# Reshaping a nanobody against a DUF5678 protein

The target was a DUF5678 domain-containing protein from Methanobacteriaceae: MDENEEKACEIYQDLKKDYDGVEKVLMEKEDTFCIYADDDTLWKIFEDIEKGVKSIEFNAGANEAHYLRVIP

The starting nanobody was: QVQLVESGGALVQPGGSLRLSCAASGFDSSGYFSRWYRQAPGKEREWVAGITPRGGRTKYEDSVKGRFTISRDDARNTVYLQMNSLKPEDTAVYYCAKYPAILIFPPGSYWGQGTQVTVSS

This is the structural model for those sequences.
Amino acid sequence: MDENEEKACEIYQDLKKDYDGVEKVLMEKEDTFCIYADDDTLWKIFEDIEKGVKSIEFNAGANEAHYLRVIP
Amino acid sequence: QVQLVESGGALVQPGGSLRLSCAASGFDSSGYFSRWYRQAPGKEREWVAGITPRGGRTKYEDSVKGRFTISRDDARNTVYLQMNSLKPEDTAVYYCAKYPAILIFPPGSYWGQGTQVTVSS
Repeated sequence: MDENEEKACEIYQDLKKDYDGVEKVLMEKEDTFCIYADDDTLWKIFEDIEKGVKSIEFNAGANEAHYLRVIP
Repeated sequence: QVQLVESGGALVQPGGSLRLSCAASGFDSSGYFSRWYRQAPGKEREWVAGITPRGGRTKYEDSVKGRFTISRDDARNTVYLQMNSLKPEDTAVYYCAKYPAILIFPPGSYWGQGTQVTVSS
């Protein structure tokens, strides 16, 4: 497992302690990460963490998976 | 100075109850995630329960569901763990932790020094 996969796994496991509906986490460059879940779970996470991270956006495109993009 | 102070740990008989407290000082912890962890001798520290900011959504490790309840009182800047139907397997030092966002990206995470719970005849 490369370093990004290890980081994503740690974030995923940590999120599952607080939320039931997290489907997966993917890392992007510069420690940005994306959280995939159903919309209700994404909104709960957004509300809970938005004031504690540098940037967070809800990404919802037609015919694609929805996710939060987080810059911590 | 920022502190988390756990209290309420004691020696109790099996089937007994305890209420642990985690009092925060030096900051307003109402916007923080709070978790209880425990560590028994010779074992790794394990997560027990968590509560989210504001709405107070709670989750529990399977072995404590139905017996333990985490709660918060933001007016007192305190998080509690009510422990009922205690078993010898619950014997451990209990720690509280608070963090403003997802834990894997400190800083801003705080830990208490722990409070001992012993369940024995």

The site was largely helical, mixing charged target residues such as Asp18 and Asp48 with hydrophobic ones such as Leu15 and Ile49. Numbering ran sequentially along each chain, following no antibody scheme. Every structure and outcome here was a computed estimate, presumably sensible but never measured.

## Tyrosine in place of Arg35 and Phe105, valine in place of Ala101

We began without a reliable binding pose, so neither Arg35 in CDR1 nor the two CDR3 residues had assignable contacts. The mutant was a poorer predicted binder. It too lacked a pose that might explain why, and the starting design remained the incumbent, our best so far.

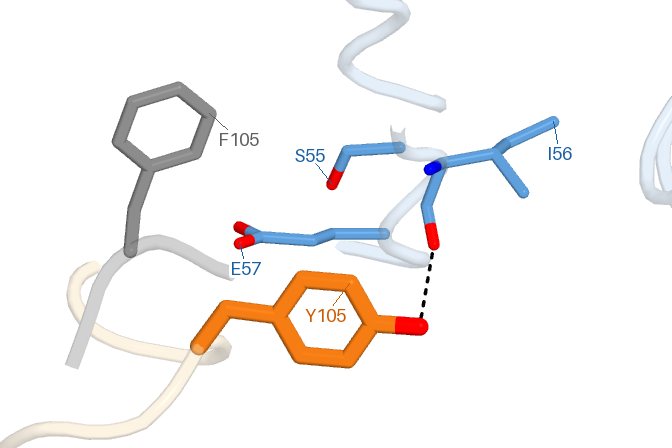
Tyrosine (orange) in place of Phe105 (gray), with target Ser55, Ile56 and Glu57 (blue), the old binder overlaid on the new pose. Dashes in these pictures mark polar contacts in a single prediction; the text goes by what most predictions agree on, which may be fewer bonds.

## Lysine in place of Arg54

This substitution kept the positive charge at a CDR2 position with no established partner. Predicted affinity was essentially unchanged. The pose remained uncertain, and arginine stayed.

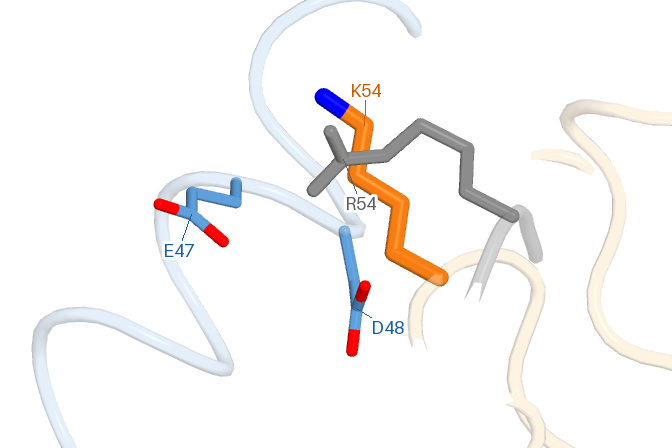
Lysine in place of Arg54, with target Glu47 and Asp48.

## Histidine in place of Phe33

The binder's Phe33, in CDR1, likewise had no dependable contacts. Here the modelled interface improved greatly, and the mutant became the incumbent. A credible pose emerged, with histidine lying against target Asp18 and Asp48 and hydrogen-bonding to Tyr19. A compact polar ring probably suited those acidic surroundings better than a purely hydrophobic one.

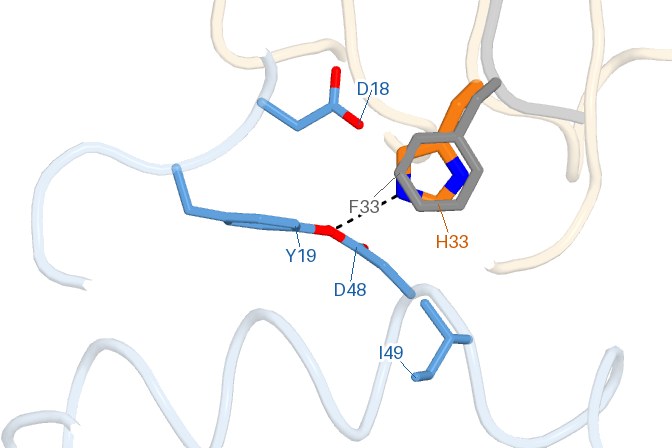
Histidine in place of Phe33, with target Asp18, Tyr19 and Asp48.

## Lysine in place of His33

Next, that ring between the two target aspartates gave way to a flexible, positive side chain. The mutant underperformed in silico. It no longer docked convincingly, suggesting that complementary charge could not replace histidine's shape and hydrogen-bonding geometry.

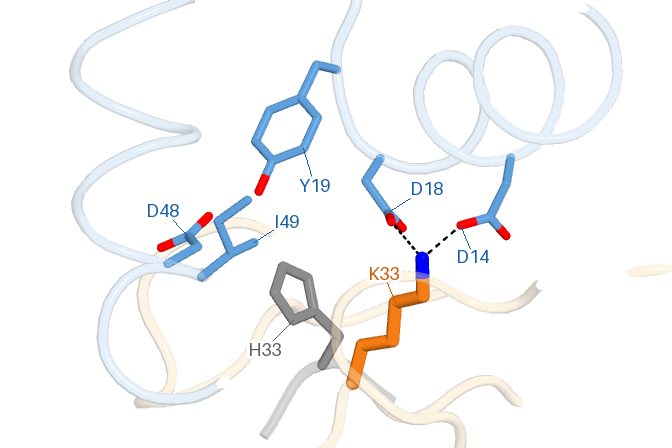
Lysine in place of His33, with target Asp18, Tyr19 and Asp48.

## Valine in place of Thr52 and Leu103, tryptophan in place of Ala101

Thr52, in CDR2, had touched target Asp18 and Tyr19. In CDR3, Ala101 had met target Ile49 and Gly52, and Leu103 had made a backbone hydrogen bond to Asp14. Predicted affinity hardly moved, and the incumbent stood.

Tryptophan reached target Phe33, Ile49, Val53, Val70 and Pro72, Val52 touched target Tyr19 and Asp48, and Val103 kept the backbone bond. Losses elsewhere, including Arg54's salt bridge to target Asp48, may have offset the gains.

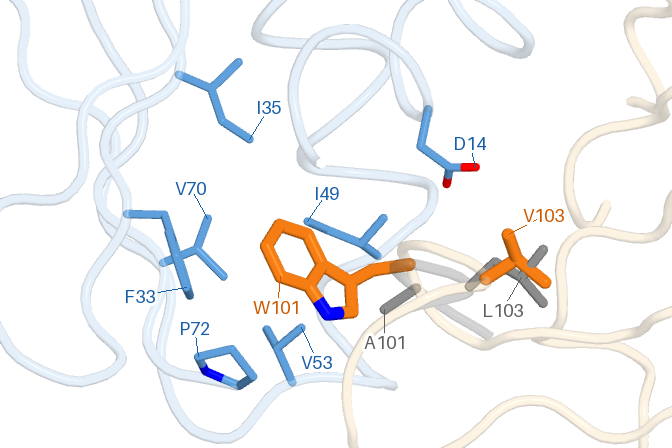
Tryptophan in place of Ala101 and valine in place of Leu103, with target Asp14, Phe33 and Ile49.

## Tyrosine in place of Leu103

Leu103, remember, held target Asp14 through its backbone. With tyrosine there, predicted affinity was lower. No trustworthy pose remained, perhaps because the bulky ring disturbed the loop's fit.

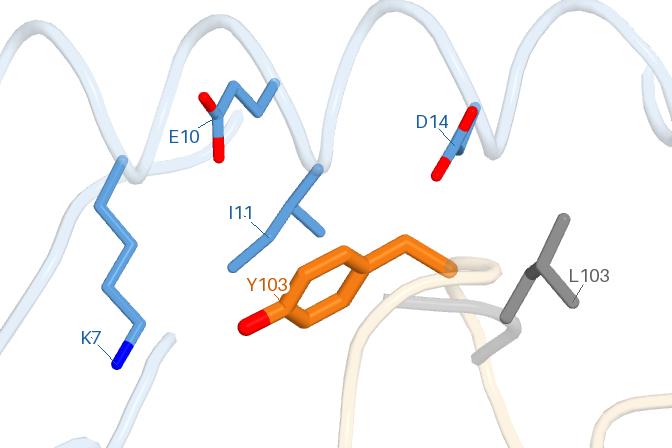
Tyrosine in place of Leu103, with target Glu10, Ile11 and Asp14.

## Tyrosine in place of His33 and Lys59, arginine in place of Ile102

His33 had bonded to target Tyr19. Lys59, in CDR2, had run along target Lys16 to Tyr19 and paired with Asp20, while Ile102, in CDR3, had rested on target Leu15 and Phe33. This was a far poorer predicted binder, with no settled pose. Putting charge against a hydrophobic patch was one plausible cause among three.

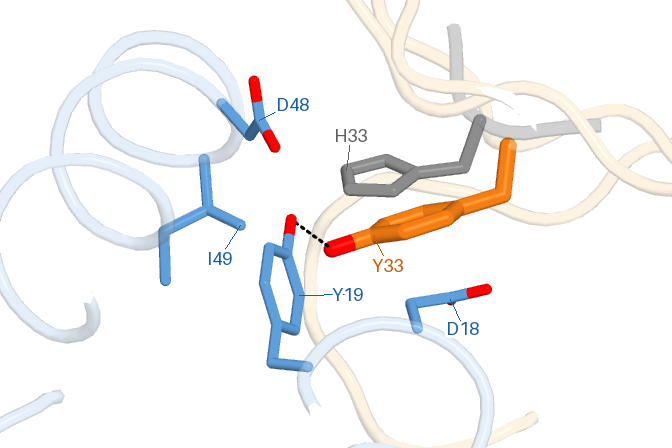
Tyrosine in place of His33, with target Asp18, Tyr19 and Asp48.

## Tyrosine in place of Lys59, arginine in place of Tyr99, asparagine in place of Leu103

Each old residue had engaged a target aspartate: Lys59 reached Asp20, Tyr99 in CDR3 hydrogen-bonded to Asp18, and Leu103 held Asp14. The modelled interface deteriorated sharply. The binder could not be reliably placed, possibly because several polar links were disturbed together.

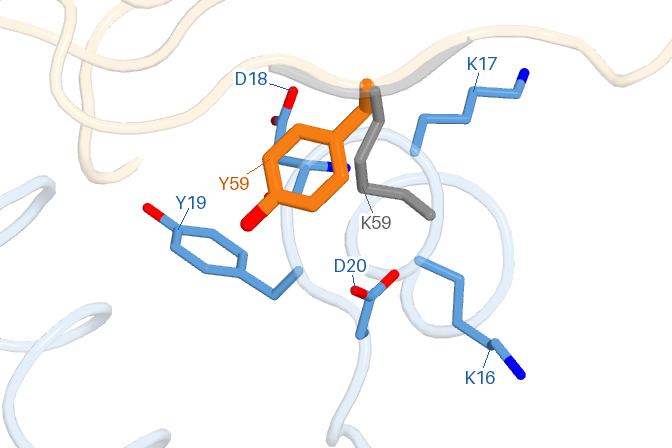
Tyrosine in place of Lys59, overlaid on the earlier pose, with target Lys16 through Asp20.

## Tyrosine in place of His33 and Lys59, lysine in place of Ile102

These positions had contacted target Tyr19, Asp20 and Leu15, respectively, among others. Predicted affinity was much lower. Lysine, like arginine before it, left the pose unresolved, though the accompanying tyrosines prevented us from blaming position 102 alone.

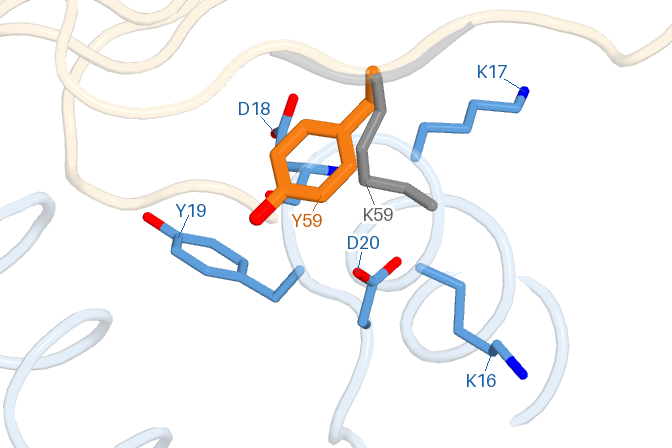
Tyrosine in place of Lys59, superimposed on the earlier pose beside target Lys16 through Asp20.

## Valine in place of Tyr99

Now the tyrosine bonded to target Asp18 changed by itself. The mutant underperformed badly in silico and lost its defined pose. Valine is short and has no hydroxyl, so tyrosine's reach and hydrogen bond probably mattered.

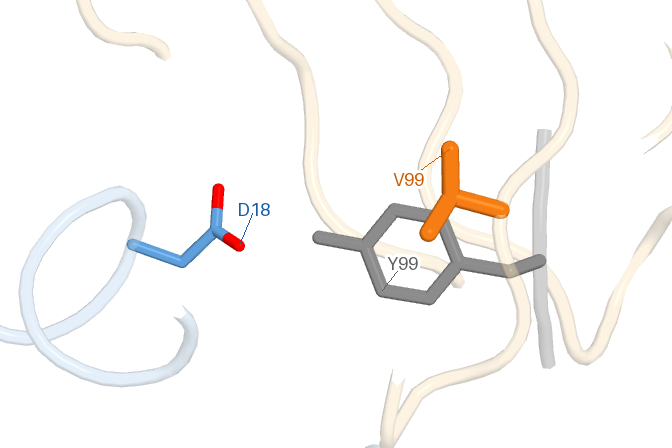
Valine in place of Tyr99, with target Asp18.

## Phenylalanine in place of Ile102

Ile102 had touched target Leu15 and Phe33. Phenylalanine gave a better predicted binder and was carried forward. The ring kept both contacts and added target Ile49, Val53 and Val70. Fuller hydrophobic packing apparently outweighed the loss of Leu103's backbone bond.

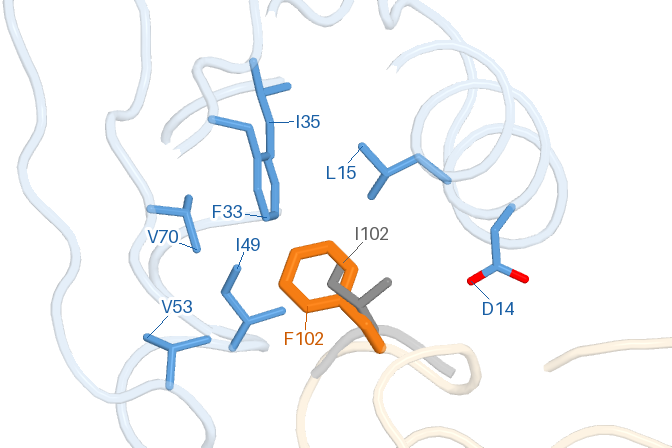
Phenylalanine in place of Ile102, with target Leu15, Phe33, Ile49, Val53 and Val70.

## Proline in place of Gly31, tryptophan in place of Arg54, histidine in place of Phe102

Gly31, in CDR1, had grazed target Asp48, Arg54 had formed a salt bridge with it, and Phe102 had covered the hydrophobic patch. The modelled interface deteriorated severely, leaving no clear pose. A stiffened loop, a lost charge or a more polar ring could each have contributed.

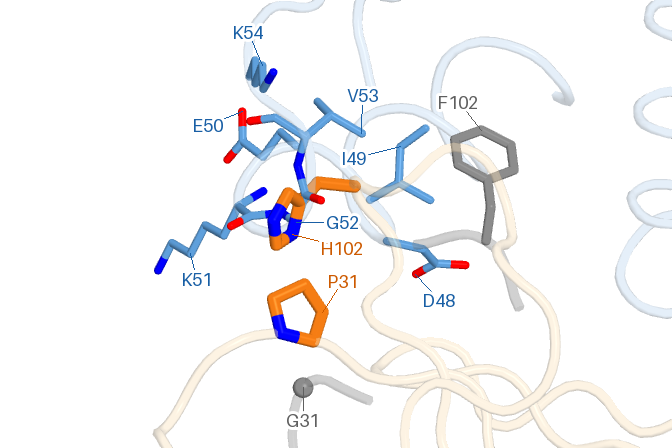
Histidine in place of Phe102 and proline in place of Gly31, overlaid on the earlier pose, with target Asp48 through Lys54.

## Phenylalanine in place of Ala101

Ala101 had sat against target Ile49 and Gly52. Predicted affinity came out far lower. The ring added target Val53 and Pro72, but the binder's His33 and Arg54 both lost target Asp48. Tryptophan had been tolerated here alongside Ile102 and other substitutions, so perhaps adjacent rings at 101 and 102 competed for room and shifted the binder.

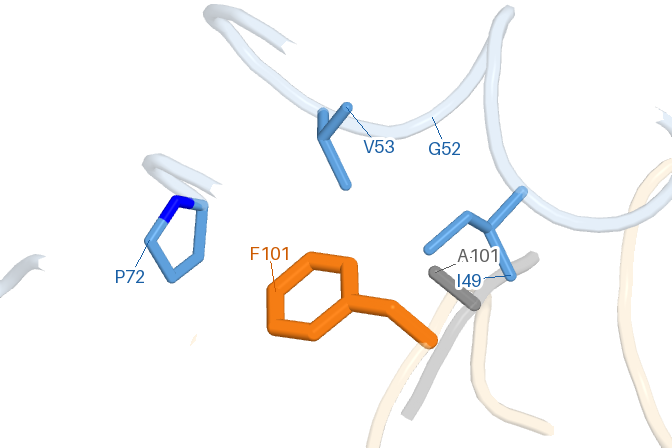
Phenylalanine in place of Ala101, with target Ile49, Gly52, Val53 and Pro72.

## Glutamine in place of Thr52, leucine in place of Arg54 and Phe102

Thr52 had met target Asp18 and Tyr19, Arg54 had paired with Asp48, and Phe102 had occupied the patch. The result was a much poorer predicted binder. Without a dependable pose, we could only suspect the missing charge and ring.

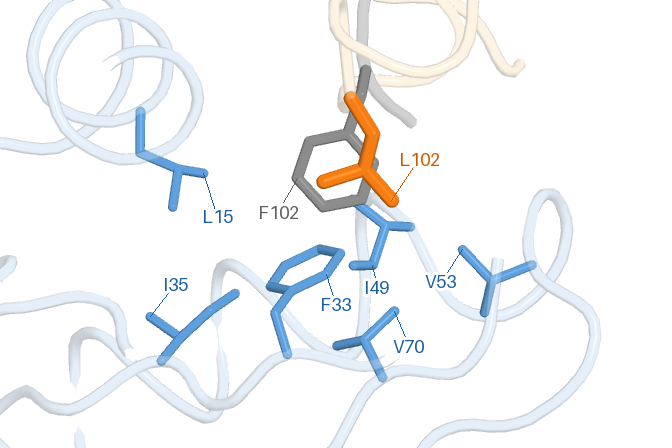
Leucine in place of Phe102, with target Leu15, Phe33 and Ile49.

## Serine in place of Pro100, alanine in place of Leu103, leucine in place of Phe105

Within CDR3, Pro100 had leaned on target Gly52, Leu103 had brushed Asp14, and Phe105 had covered target Ile11, Phe33 and Pro72. This mutant outperformed the incumbent in silico and replaced it.

Ser100 and Ala103 made only light contact, Leu105 kept its predecessor's partners, and Phe102 gained target Ile35. A leaner loop may have seated that ring better, although no single substitution could take the credit.

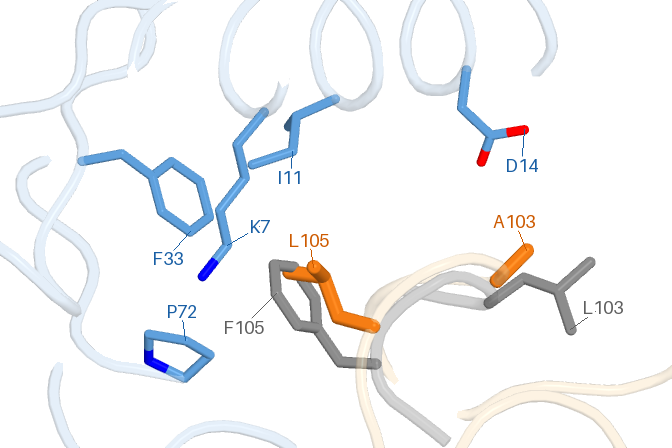
Leucine in place of Phe105 and alanine in place of Leu103, with target Ile11, Asp14, Phe33 and Pro72.

## Isoleucine in place of Phe102

This reversion removed the ring spanning target Leu15, Phe33, Ile35, Ile49, Val53 and Val70. The modelled interface deteriorated. Isoleucine retained only Leu15, supporting the idea that this patch favored a broad hydrophobic ring.

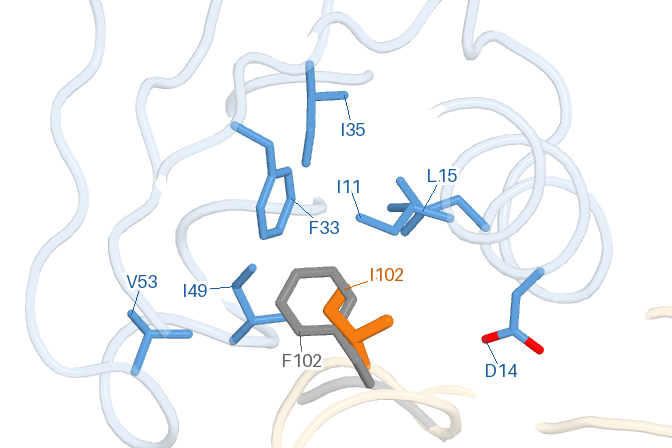
Isoleucine in place of Phe102, with target Leu15, Phe33, Ile35 and Ile49.

## The design and its lessons

The best design carried His33, Ser100, Phe102, Ala103 and Leu105: QVQLVESGGALVQPGGSLRLSCAASGFDSSGYHSRWYRQAPGKEREWVAGITPRGGRTKYEDSVKGRFTISRDDARNTVYLQMNSLKPEDTAVYYCAKYSAFAILPPGSYWGQGTQVTVSS

It was a far better predicted binder than the start, though confidence in its interface was only moderate.

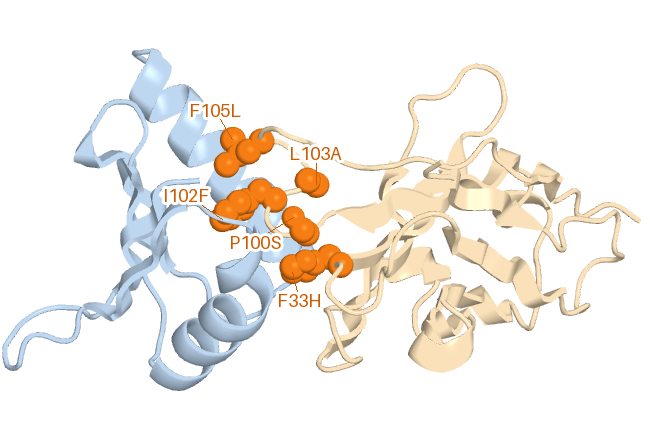
The final complex, with the target pale blue, the binder pale orange and substituted side chains as orange spheres.

So what did this target want? Along its polar face, the predictions favored histidine at binder position 33 and tyrosine at 99, hydrogen-bonding to target Tyr19 and Asp18. The binder's Arg35, Arg54, Arg57 and Lys59 supplied salt bridges to target aspartates, although their individual worth was not established.

On the hydrophobic patch, the predictions favored phenylalanine at 102, flanked by small residues and supported by Ile104 and Leu105 against target Ile11. They disfavored lysine at 33, valine at 99, tyrosine at 103 and a second phenylalanine at 101, and every combination with a polar or charged residue at 102 fared poorly. Extra hydrophobic packing was predicted to help when the contacts around target Asp48 survived.